# A minibinder on the surface of a thioesterase

The binder covers a strand near the C-terminus of its target, a thioesterase, along with the proline-containing loop before that strand, the end of a helix and a patch nearer the N-terminus. Its first strand pairs with the target strand, and its helix lies across the neighbouring surface. All structures and effects on binding described here come from computational prediction, with none measured in a laboratory.

Target sequence: MSDDLTDAQAGQIPAGYKPLNWTRGFGRQIGPLYERYQGDVCSLGFRVEEHHTNGLANCHGGMLMTVADVAWGRAISVARSHFWVTVRLTCDFLSGAKLGEWVEGDSEILAEEDDVYTVRGTLRAGDRVLMTGTAVYKVIGPREPRPGEKAYVEAARG

Starting binder: SGYPRWTIRYEMEDDEGEERFIKVLVTRLGETLFSVVVLETDIDFDSDAARNVFTKQMVASVLFNQLGMKVDEIIMKGPEDIGND

Every substitution is made in the binder, and each design is compared with the running best.

## The target's proline loop and paired strand

What happens with D15->E in a loop and N65->Y in the helix?

Result: Predicted affinity is higher, and both substitutions enter the running best. N65 hydrogen-bonds to the backbone of target R143 and rests on P145, whereas Y65 trades that bond for contact across target P142, E144 and P145. Position 15 only grazes the target, at N21 before and P19 after. Aromatic rings suit prolines, making tyrosine the likelier cause, though this design cannot separate the two.

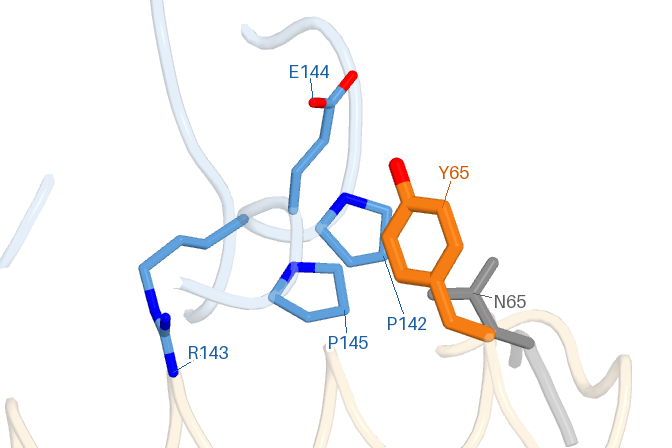
N65->Y beside target P142, R143, E144 and P145, with the old side chain gray, the new one orange and target residues blue. Each close-up shows one of several predicted models, with close polar atoms joined by dashes; the text counts only contacts that most of the models share.

What does T7->I do in the first strand?

Result: Predicted affinity is about the same, so the running best stands. Isoleucine keeps the backbone hydrogen bond to target E154 and adds contact with A156, which seems to matter little by itself.

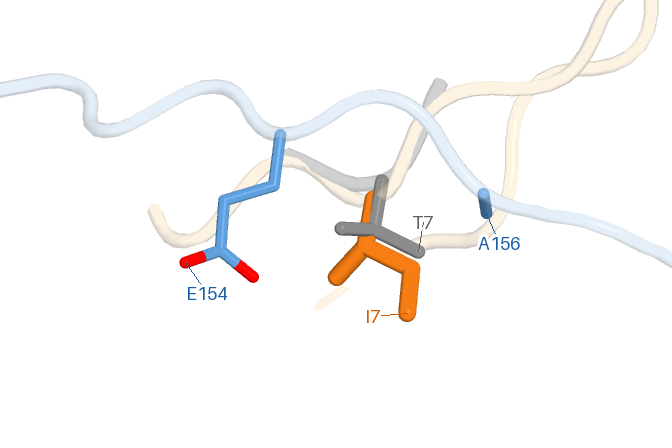
T7->I beside target E154 and A156.

How does the binder fare with R9->W in the first strand and V71->H in a loop?

Result: Predicted affinity is far lower, and neither is kept. R9 pairs with the backbone of target Y152, while V71 touches target H82 and hydrogen-bonds to it through its own backbone. The new design cannot be placed reliably on the target, and either substitution could be responsible.

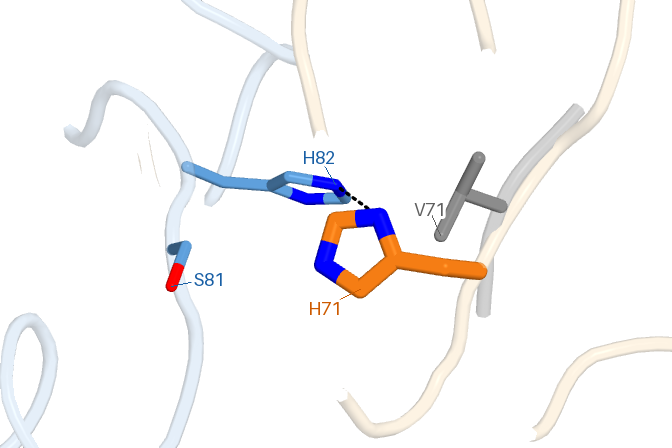
V71->H beside target S81 and H82.

What follows from I8->K in the first strand?

Result: The design has far lower predicted affinity and is set aside. I8 sits against target V153, but lysine yields no dependable model of the complex. A charge is probably unwelcome at this hydrophobic contact.

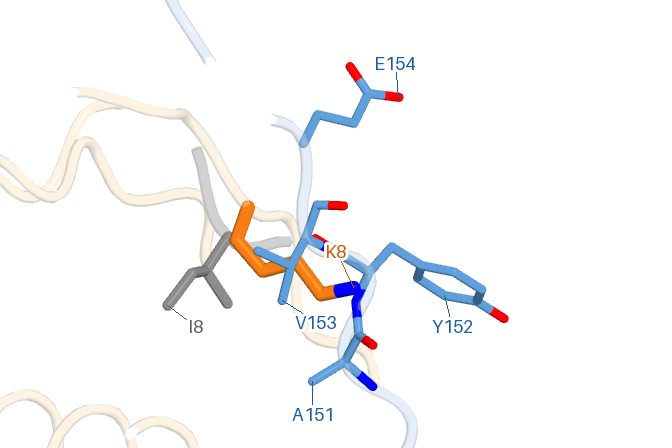
I8->K, laid onto the earlier pose, beside target A151, Y152, V153 and E154.

What about Y65->K in the helix?

Result: Predicted affinity is far lower, so tyrosine stays. The ring that covers target P142, E144 and P145 is gone, and the binder's position becomes uncertain. Lysine could in principle attract E144, but a flexible, charged chain seems a poor replacement for a flat ring.

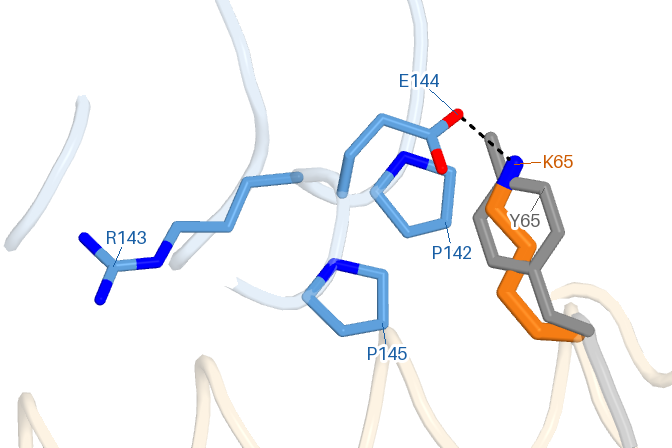
Y65->K beside target P142, R143, E144 and P145.

## Around the target's helix end and proline loop

What comes of I8->Y in the first strand with Q57->S in the helix?

Result: This pair gives far lower predicted affinity and is dropped. I8 meets target V153 and Q57 meets target S81, while the new design has no trustworthy placement. Tyrosine may be too bulky or serine too short, but their effects cannot be told apart.

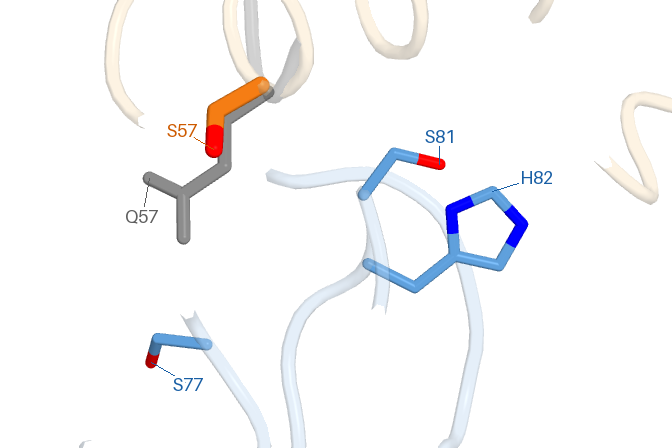
Q57->S, laid onto the earlier pose, beside target S77, S81 and H82.

What if T7->I accompanies E73->R in the fourth strand?

Result: Predicted affinity is higher, and both are carried forward. I7 again adds contact with target A156. E73 has no steady partner, whereas R73 forms a salt bridge with target E112 and lies against R80 despite their shared charge. Elsewhere, binder K56 gains a hydrogen bond to the backbone of target V78, and binder A60 and L67 meet target P142 and V153, respectively. Since T7->I alone changes little, arginine probably supplies the gain.

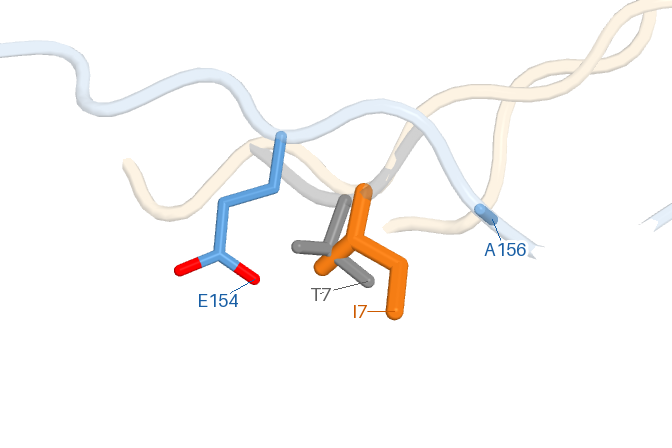
T7->I beside target E154 and A156.

How do F64->E and Y65->Q act together in the helix?

Result: They leave predicted affinity far lower, and neither is kept. Position 64 moves from target P142 to a hydrogen bond with H82, and Q65 retains only P142 of tyrosine's partners. The binder shifts: its Y10 loses target E149 and its D46 loses contact with target K18. New contacts, including a salt bridge from binder E15 to target R24, apparently cannot make up for removing the rings.

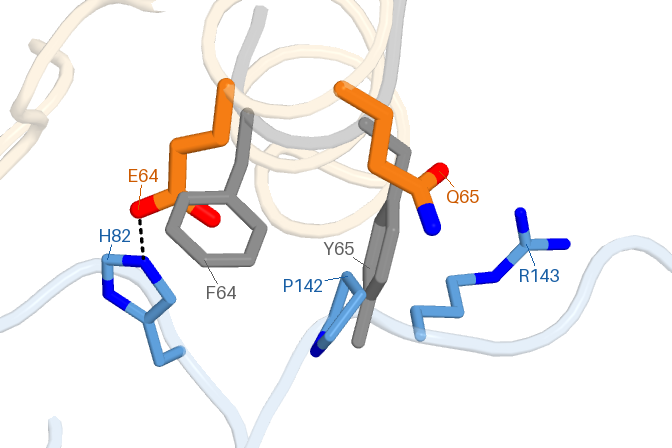
F64->E and Y65->Q beside target H82, P142 and R143, with the old binder laid onto the new pose.

What does Y65->N, restoring the starting residue, do?

Result: Predicted affinity is lower, and Y65 remains. Asparagine recovers its hydrogen bond to the backbone of target R143 and still touches P145, but gives up P142 and E144. This isolates position 65 and suggests that broad coverage of the loop is worth more than that bond.

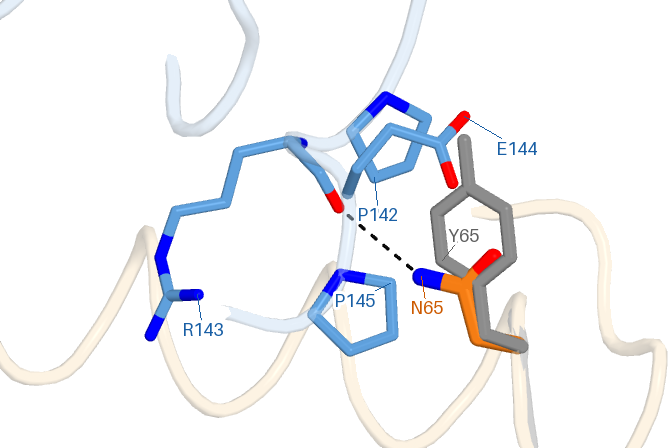
Y65->N beside target P142, R143, E144 and P145.

What happens with G2->Q near the N-terminus and M58->W in the helix?

Result: With far lower predicted affinity, the design is discarded. Position 2 has no steady target contact either way, and position 58 only brushes target R143 in both designs. Binder Q57 and A60 lose target S81 and P142, respectively, perhaps because the helix is disturbed. Contacts at the substituted positions do not explain the drop.

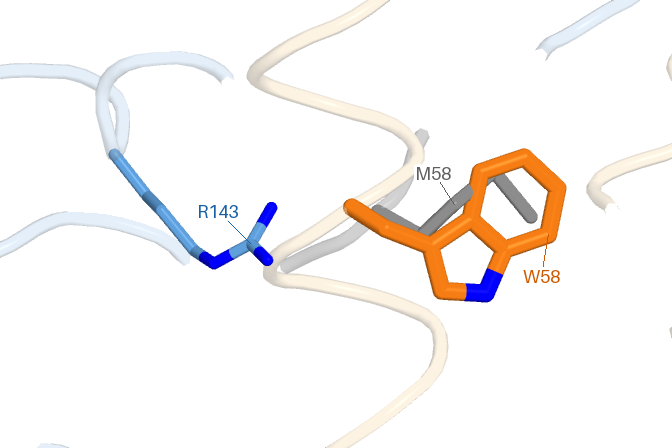
M58->W beside target R143.

## Along the binder's helix and strands

What is the effect of A49->T in the helix with R73->S in the fourth strand?

Result: Predicted affinity is lower, so the running best is unchanged. T49 keeps the contact with target Y37 and adds a hydrogen bond to the backbone of G39. S73 loses target E112 and R80, and binder D72 loses its backbone hydrogen bond to R80. The missing arginine is a plausible cause, though threonine is never tested alone.

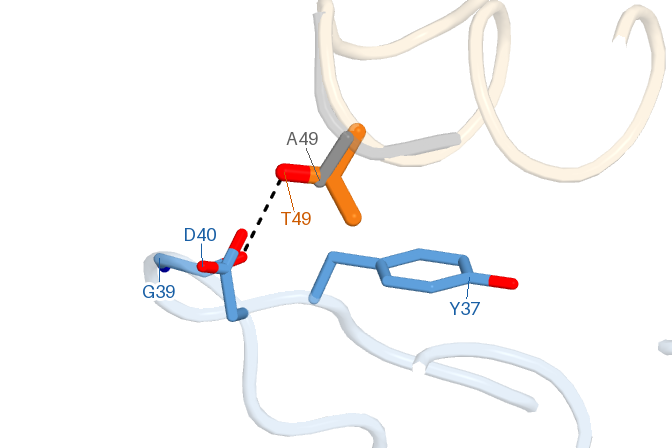
A49->T beside target Y37, G39 and D40.

How do Y10->W in the first strand and K56->L in the helix fare?

Result: Predicted affinity comes out far lower, and both are dropped. W10 lies against target E149 and A151 but lacks tyrosine's hydrogen bonds to R143 and E149. L56 still touches target S81 but cannot bond to the V78 backbone as lysine does. Either polar loss could matter.

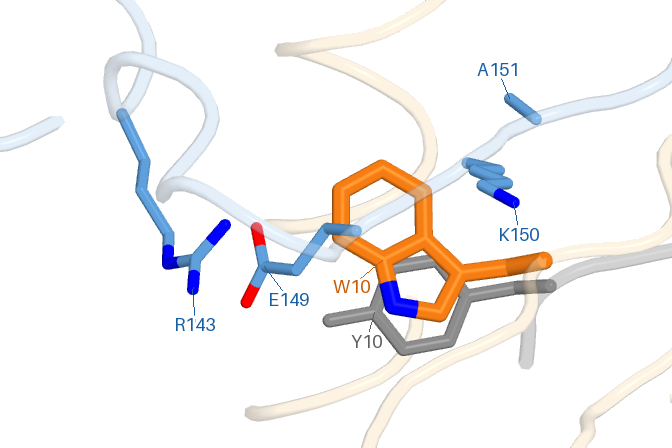
Y10->W beside target R143, E149, K150 and A151.

What does S61->Q do in the helix?

Result: It gives lower predicted affinity, and serine stays. S61 hydrogen-bonds to the backbone of target R143. Glutamine still touches R143 and reaches P145, but bonds to E149 instead. Binder Y65 gains a bond to the target P142 backbone, while binder D46 loses a salt bridge with target K18. The short side chain seems to fit this loop better.

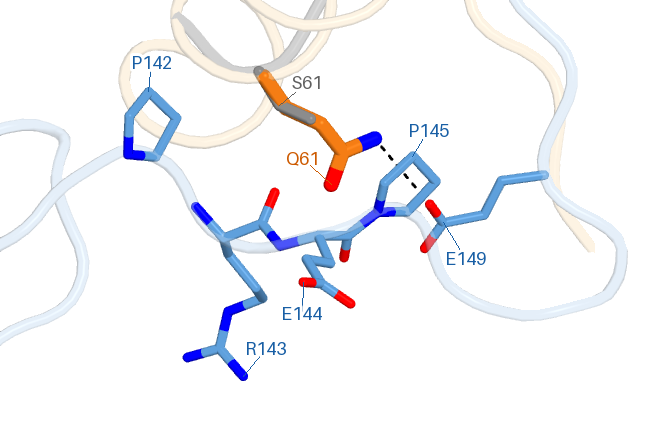
S61->Q beside target P142, R143, E144, P145 and E149.

What about Y10->A in the first strand with K56->V in the helix?

Result: Predicted affinity is far lower, and neither is adopted. A10 loses the bonds to target R143 and E149 and only skims K150 and A151. V56 keeps target S81 without the V78 bond, and binder V53 loses target Y37. Both larger and smaller replacements at position 10 accompany a drop, which points to lost hydrogen bonds, although position 56 changes each time too.

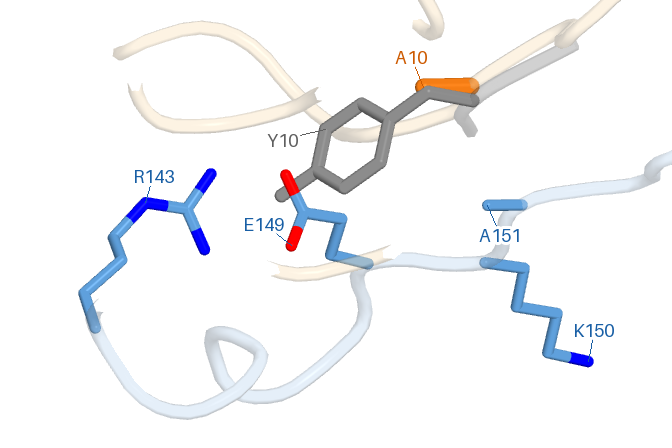
Y10->A beside target R143, E149, K150 and A151.

What comes of Y65->E in the helix?

Result: The design is set aside with far lower predicted affinity. Without the ring on target P142, E144 and P145, no reliable placement emerges. Repulsion from E144 may contribute, but lysine also does poorly, so losing the aromatic surface is the more consistent explanation.

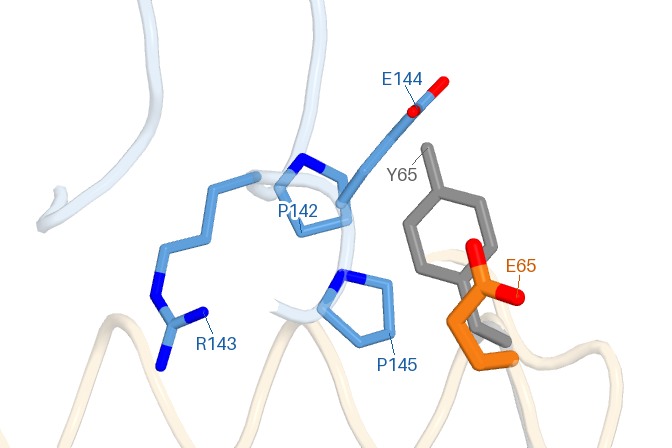
Y65->E beside target P142, R143, E144 and P145.

## The binder's loops at the rim

What does S1->N do at the N-terminus?

Result: Predicted affinity is essentially unchanged, and serine stays. S1 only grazes target G158 and asparagine finds no steady partner, so little seems to be at stake.

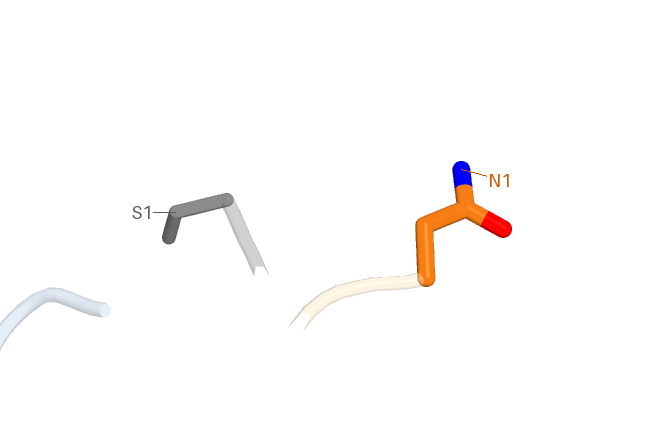
S1->N, with the old binder laid onto the new pose.

What happens with D46->N in the loop before the helix?

Result: Predicted affinity is higher, and this becomes the running best. D46 forms a salt bridge with target K18 but also sits near the negative E35. N46 gives up the bridge, still rests on K18 and hydrogen-bonds to E35. Turning a repulsion into a hydrogen bond appears to outweigh the lost charge pair.

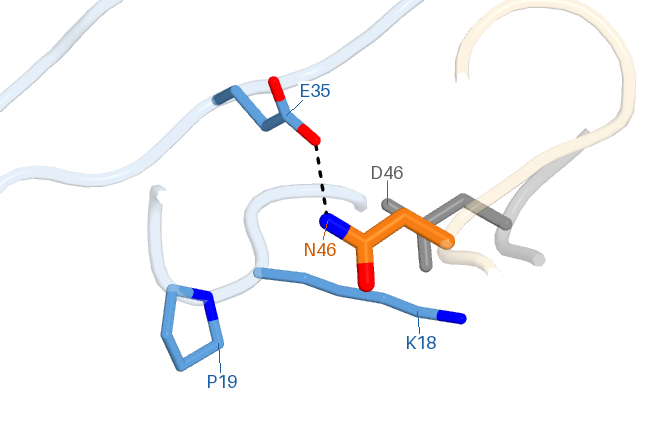
D46->N beside target K18, P19 and E35.

## The whole interface

The best design overall carries T7->I, D15->E, D46->N, N65->Y and E73->R. Its predicted affinity is far higher than that of the starting binder, and its interface is modelled with confidence.

Final binder: SGYPRWIIRYEMEDEEGEERFIKVLVTRLGETLFSVVVLETDIDFNSDAARNVFTKQMVASVLFYQLGMKVDRIIMKGPEDIGND

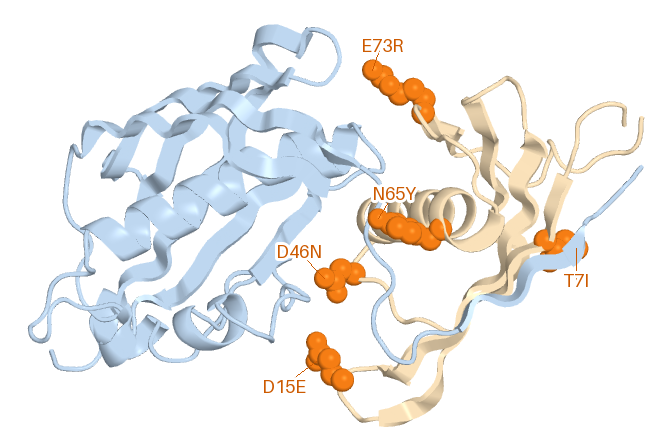
The final complex, with the target pale blue, the binder pale orange and side chains that differ from the start as orange spheres.

What does this target want from a binder?

The predictions favor a strand, binder positions 5 to 11, paired with the target backbone from K150 to A156, with a branched hydrophobic residue at 8 against target V153. In the helix, they favor tyrosine at 65 across the target's prolines and a small hydrogen-bonding residue at 61. A neutral amide suits position 46 beside target E35, and arginine at 73 probably helps by reaching target E112.

Binder Y10, K56 and F64 look worth keeping, although that evidence comes only from paired substitutions. The predictions argue against lysine at 8, either charge at 65, glutamine at 61 and an acidic side chain facing target E35.